Substitutions in a nanobody against an acyl dehydratase

Target, an acyl dehydratase from unclassified Gammaproteobacteria: MTLLQDEINIGDSYQEQVCENLSRTQIVMYAGASGDYNPLHTDEIYTKEIAGYPSVFAHGMLSMGMTGKMLTNFVGDGNLTYYGVRFTAQVFPGATLTAKATITNIRDDNGTKIADLEISTLDQEGVEVIKGKASAKVN

Starting nanobody, numbered sequentially: EVKLVESGGGLVQPGGSLRLSCAASGSTRDILTMGWYRQTPGKQRDLVADIFGEVVTNYGDSVKGRFTISRDNTKNTVYLQMNSLKPEDTAVYYCYGMDVNSRNYWGQGTQVTVSS

Co-folded model of the target and the binder:
């Protein structure tokens, strides 16, 4: 889906399930791709016995990447000009995530029309795991 | 199939209050966003408010501070508390739901009329 200049309004939104039943394999693959080998994401024994968590959990950036898939589906490839988030809860294996973007402002930036977006990602229990903002060019 | 049924509309004086309810039935498991749009004759539907999950809310500028959306997931019901009503709030109010694939579902609408 791509934003259309004459068809967008403040309050327009898009949501997408970006992950179903997150696997430990997905977390391991992200560790390899990113180079982030923190044992909280990779070492079940360390995470449970030393750090005191129920299991390994996803990198915040993995969840941000999955949320970003929803954003690029909404605004179109190449149009995203800003994307920033806070990680507000851990994401454990088995999680199902749904991400939503809402247009909160439409502005002119040196002749380019920009949509500002609020972002939230919820897990299967309704817990917010990502809260953020983005901006995208509107064609 | 998802079915949305609104209630609580009616005639009210300026400055008054109304509470709209919308009950969802059918395959509601994947309906994570519910909310309200309104429409006056000759215009497109405008967002009034929506709620994502139970706590992530968004409001149209003209109703912010006067209307409050809330949701009871145990009853699959969304509520719109409308305070300080103005003649400009007169419209047909449509409940809507959005599933995890951004498909929208609409109620039949309920009339709200704000008039002396």
């Amino acid at each position: 889906m791509t934003l259309l200049q004459d068809e967008i309004n403040i309050g327009d939104s898009y949501q997408e399930q970006v992950c179903e039943n997150l696997s430990r394999t997905q977390i391991v693959m992200y560790a390899g791709a990113s180079g982030d080998y923190n044992p909280l994401h990779t070492d079940e024994i360390y995470t449970k016995e030393i750090a005191g968590y129920p299991s390994v959990f996803a990198h915040g950036m993995l969840s941000m990447g999955m949320t970003g898939k929803m954003l690029t589906n909404f605004v179109g490839d190449g149009n995203l000009t800003y994307y920033g988030v806070r990680f507000t809860a851990q994401v454990f294996p088995g999680a199902t995530l749904t991400a939503k973007a809402t247009i909160t402002n439409i502005r002119d930036d040196n002749g380019t029309k920009i949509a500002d977006l609020e972002i939230s990602t919820l897990d299967q229990e309704g817990v917010e795991v990502i809260k953020g903002k983005a901006s995208a060019k509107v064609n | 199939e998802v079915k949305l049924v609104e209630s609580g509309g009616g005639l009210v004086q300026p400055g008054g209050s109304l509470r709209l309810s919308c009950a969802a039935s059918g395959s509601t498991r994947d309906i994570l966003t519910m909310g309200w749009y309104r429409q006056t004759p000759g215009k497109q539907r405008d967002l009034v408010a929506d709620i994502f999950g139970e706590v992530v809310t968004n409001y149209g500028d003209s109703v912010k501070g006067r209307f409050t959306i809330s949701r009871d997931n145990t009853k699959n019901t969304v509520y719109l508390q409308m305070n300080s009503l103005k003649p400009e709030d007169t419209a047909v109010y449509y409940c809507y739901g959005m599933d995890v694939n951004s498909r929208n579902y609409w109620g039949q609408g309920t009339q709200v009329t704000v008039s002396s």

All structures and binding effects here are computed predictions, not laboratory measurements.

Step 1. Q: The binder's F52 (CDR2) rests against target T98, K100, S120 and L122, and its N58 (CDR2) grazes target T102. Could F52->S with N58->Y tighten the predicted hold? A: No, it is far looser, with no reliable pose. Serine probably cannot cover the strand surface that the ring does, though either substitution could be responsible.

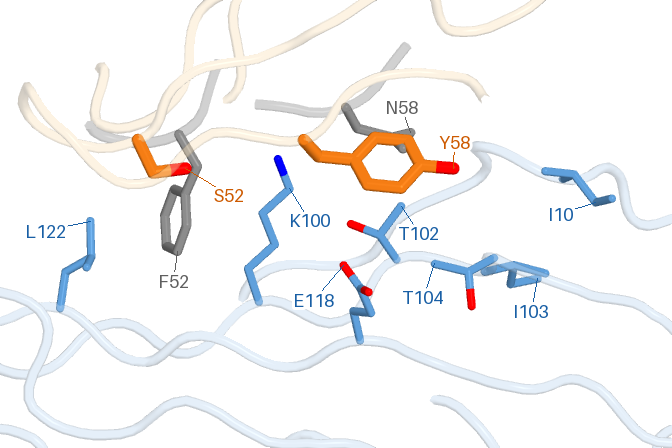
F52->S and N58->Y near target K100, T102 and L122, with old side chains gray, new ones orange and target residues blue. These views use one predicted model apiece and draw its polar contacts as dashes; the text counts only contacts that most of the models share.

Step 2. Q: The starting binder remains the best design so far. Its F52 covers the same patch, and V56 (CDR2) brushes target S120, L122 and E128. What affinity change is expected from F52->Y with V56->K? A: A large decrease, with no dependable placement. The added hydroxyl or the long, charged lysine may fit poorly beside target L122.

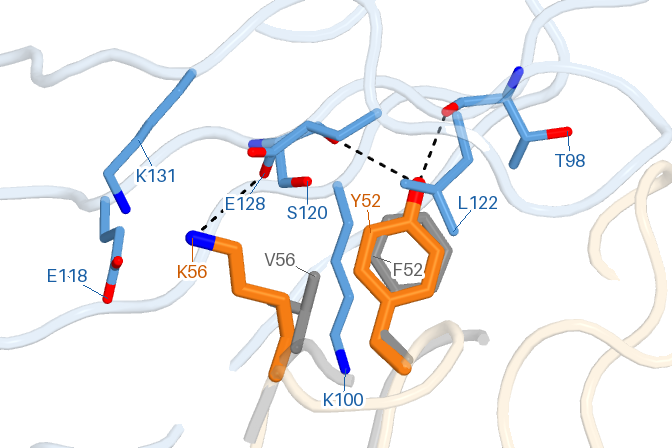
F52->Y and V56->K near target T98, L122 and E128.

Step 3. Q: Binder T33 (CDR1) hydrogen-bonds to target Q15 and leans on target K100, while binder S102 (CDR3) lies against target Y14. Is T33->N with S102->H predicted to help binding, hinder it, or neither? A: A major hindrance, leaving the pose uncertain. Both replacements can form hydrogen bonds, but their shapes may not suit these sites.

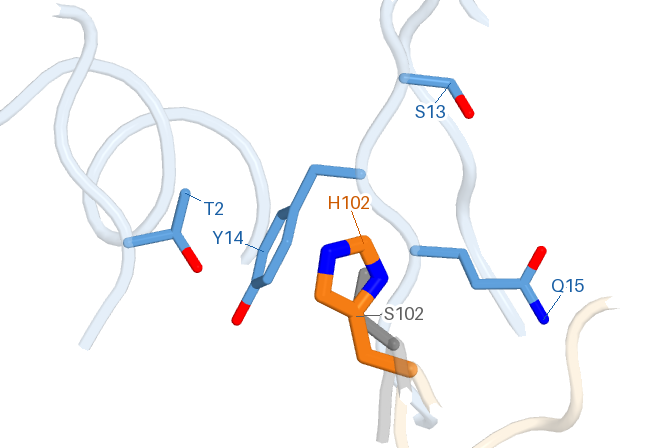
S102->H near target S13, Y14 and Q15.

Step 4. Q: Could T33->I with S102->G, at the same binder positions facing target Q15, K100 and Y14, give a tighter modelled hold? A: No, a much looser one, with no convincing complex. Both hydroxyls disappear and glycine adds loop flexibility, any of which could matter.

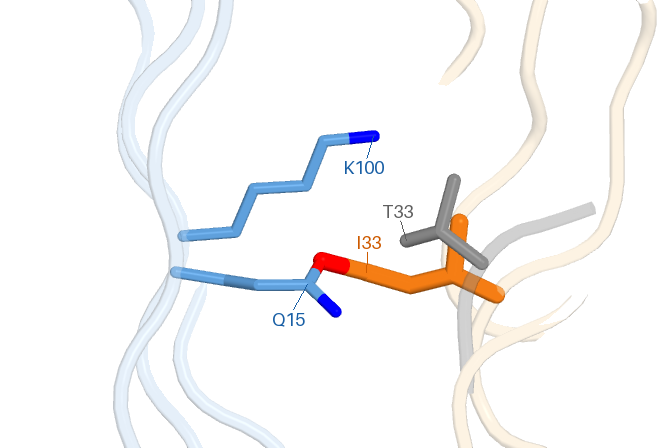
T33->I near target Q15 and K100.

Step 5. Q: Binder T33 bonds to target Q15, which binder N101 (CDR3) only skims. How is affinity expected to change with T33->D and N101->S? A: It falls steeply, and no trustworthy pose emerges. Aspartate might pair with target K100, but it cannot donate a hydrogen bond as threonine can.

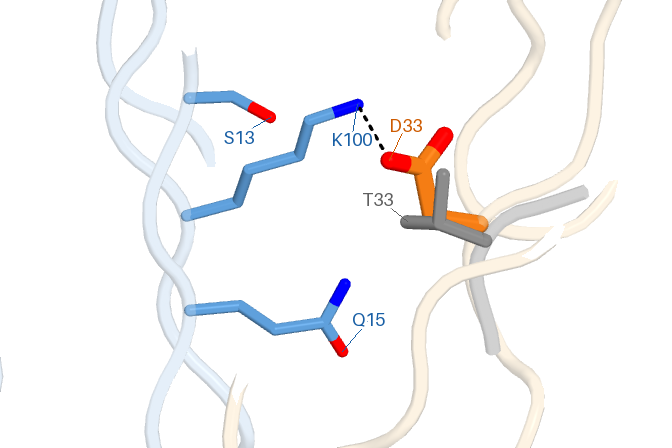
T33->D near target S13, Q15 and K100.

Step 6. Q: Binder L32 (CDR1) sits against target T98, and binder N58 grazes target T102. What is the predicted verdict on L32->I with N58->R? A: A serious hindrance, with the binder's position unresolved. Arginine brings positive charge near target K100, a possible cost that cannot be separated from isoleucine's changed shape.

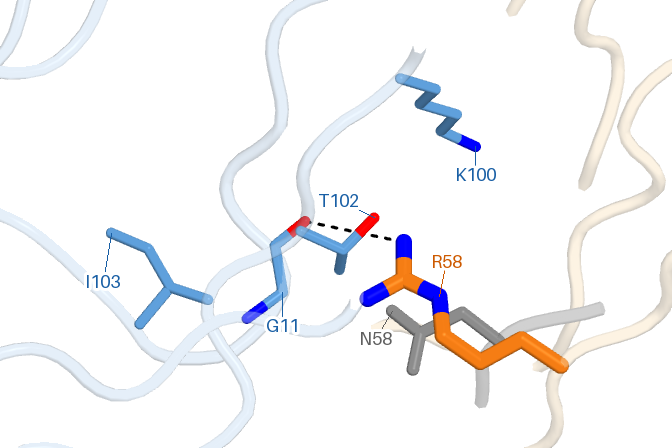
N58->R near target G11, K100 and T102.

Step 7. Q: Binder F52 covers the patch around target L122, and binder S102 meets target Y14. Could F52->T with S102->Y strengthen the predicted grip? A: No, it is much weaker, and the docking is unreliable. Threonine may leave the patch exposed, while tyrosine may crowd the target's strand.

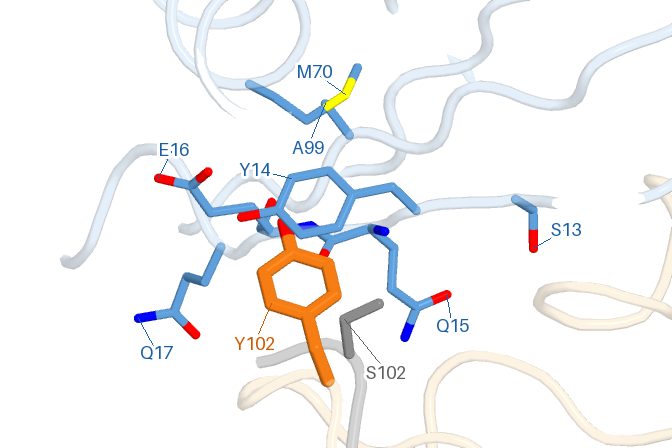
S102->Y, laid onto the earlier design's pose, near target Y14, Q15 and E16.

Step 8. Q: Binder N101 skims target Q15. What affinity change is expected from N101->S alone? A: None to speak of, so the starting design stays. Serine touches Q15 just as lightly. This points to T33->D as the likely problem in step 5.

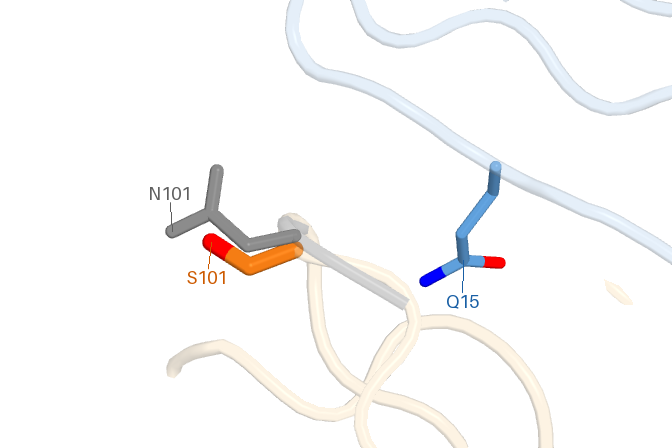
N101->S near target Q15.

Step 9. Q: Binder L32 and F52 both contact target T98, with F52 also reaching target K100, S120 and L122. Do L32->P and F52->Y help or hinder predicted binding? A: They hinder it greatly, leaving no credible pose. Proline may distort CDR1, but F52->Y also features in step 2 and is the shared suspect.

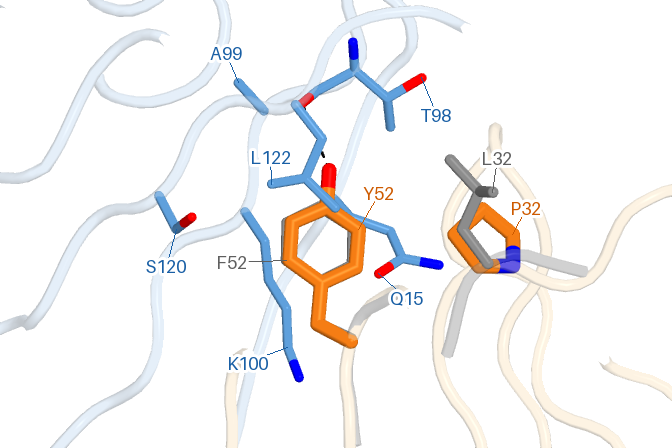
F52->Y and L32->P near target T98, K100 and L122.

Step 10. Q: Binder T33 contacts target Q15 and K100, and binder S102 contacts target Y14. Could T33->V with S102->Y tighten the computed hold? A: No, it loosens sharply, with no settled placement. Valine keeps threonine's shape but lacks its hydroxyl. The tyrosine, also present in step 7, could equally be responsible.

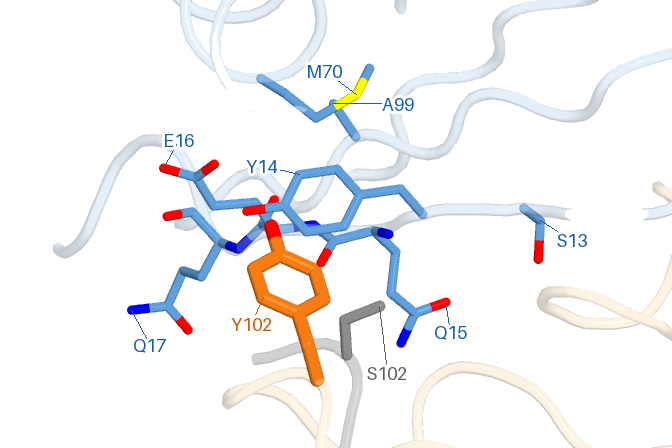
S102->Y, laid onto the earlier design's pose, near target S13, Y14 and Q15.

Step 11. Q: Binder N104 (CDR3) has no consistent contact with the target. What affinity change is expected from N104->K? A: An increase, making this the best design so far. Lysine only brushes target S13, which explains little. Its positive charge may complement the target's acidic residues at a distance.

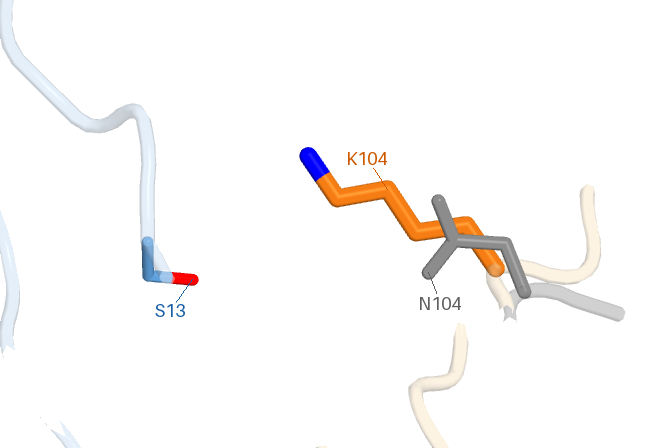
N104->K near target S13.

Step 12. Q: With K104 in place, binder F52 still covers its patch, and binder S102 touches target Y14 and hydrogen-bonds to target Q15's backbone. What is the predicted verdict on F52->M with S102->E? A: A severe hindrance, with no reliable complex. Methionine is hydrophobic but lacks a flat ring, and glutamate may be too long and charged to sit beside the strand.

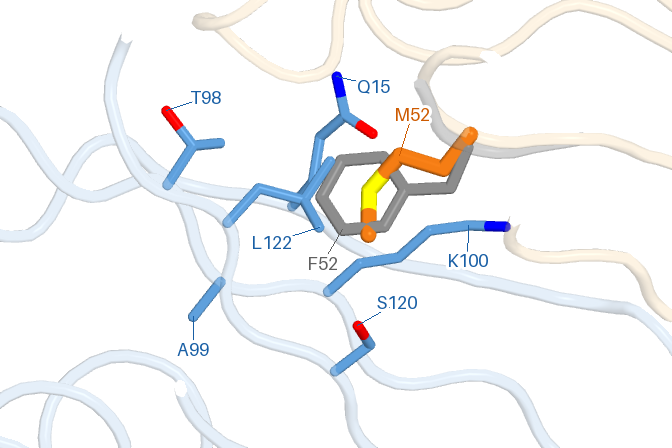
F52->M, laid onto the earlier design's pose, near target T98, K100 and L122.

Step 13. Q: Binder L32 rests on target T98, and binder N101 skims target Q15. Could L32->V with N101->S tighten the K104 design's predicted hold? A: Yes, and both are carried forward. V32 leaves T98 and grazes Q15, S101 still skims Q15, and binder T33 stops leaning on target K100. These contacts do not explain the gain. Since N101->S alone changes little in step 8, valine is the likelier contributor.

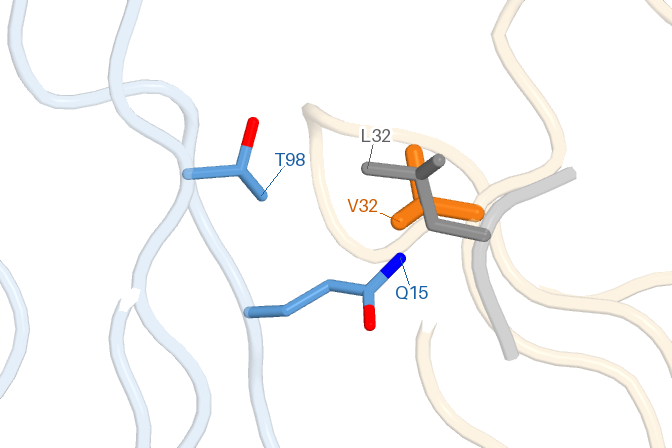
L32->V near target Q15 and T98.

Step 14. Q: In the best design so far, V56 brushes target S120, L122 and E128, and S101 skims target Q15. What affinity change is expected from V56->T with S101->V? A: A decrease, so neither is kept. The same light contacts persist, leaving the cause unclear. Position 56 may prefer a nonpolar side chain, or position 101 a polar one.

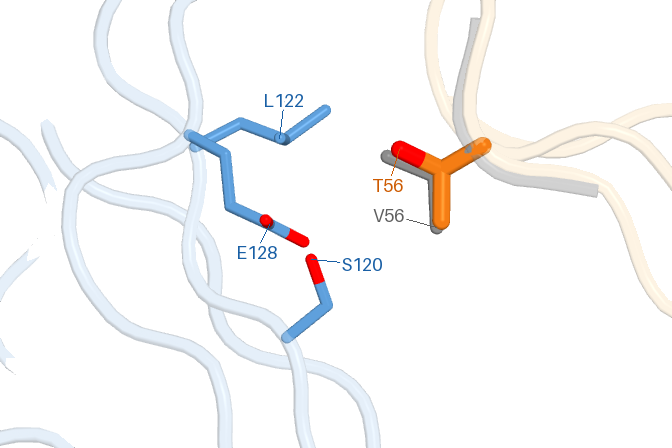
V56->T near target S120, L122 and E128.

Step 15. Q: Binder V55 (CDR2) makes no lasting target contact, and binder N58 grazes target T102. Is V55->T with N58->Y predicted to help, hinder, or neither? A: A help, and both are kept. T55 lightly touches target G126, while Y58 lies against target G11, T102 and T104. The ring's broader coverage plausibly contributes, although neither substitution is tested alone. It also makes F52->S the likelier problem in step 1.

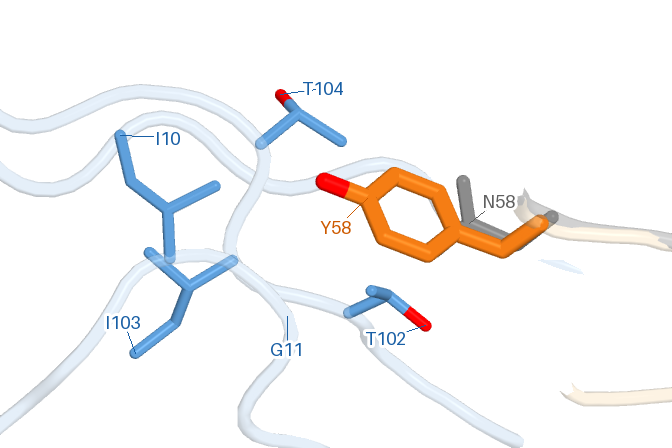
N58->Y near target G11, T102 and T104.

The best design overall carries L32->V, V55->T, N58->Y, N101->S and N104->K. It has a confidently modelled interface and is predicted to bind far better than the start.

Final sequence: EVKLVESGGGLVQPGGSLRLSCAASGSTRDIVTMGWYRQTPGKQRDLVADIFGETVTYYGDSVKGRFTISRDNTKNTVYLQMNSLKPEDTAVYYCYGMDVSSRKYWGQGTQVTVSS

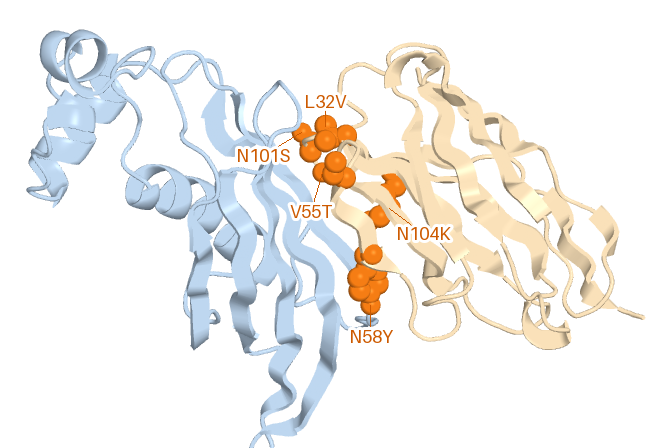
The final complex, with the target pale blue, the binder pale orange and side chains changed from the start as orange spheres.

What does this target want from a binder? The predictions favor covering its strands with aromatic rings: binder F52 over target T98, A99, K100, S120 and L122, and binder Y58 over target G11, T102 and T104. Binder D50 supplies a negative charge for a salt bridge with target K100, and framework L47 adds a nonpolar contact with target G11.

Along the target's S13 to Q17 strand, the favored designs keep small hydroxyl side chains at binder T33 and S102, both hydrogen-bonded to target Q15. The backbone of binder M98, D99, V100 and S102 bonds to target Q15 or Q17. Around this core, the predictions favor V32, K104 and, less certainly, T55, while position 101 accepts asparagine or serine.

Avoid replacing binder F52, T33 or S102, even conservatively: every variant that does so loses its reliable predicted pose, though each carries a second substitution. On thinner evidence, keep V56 and avoid arginine at binder position 58.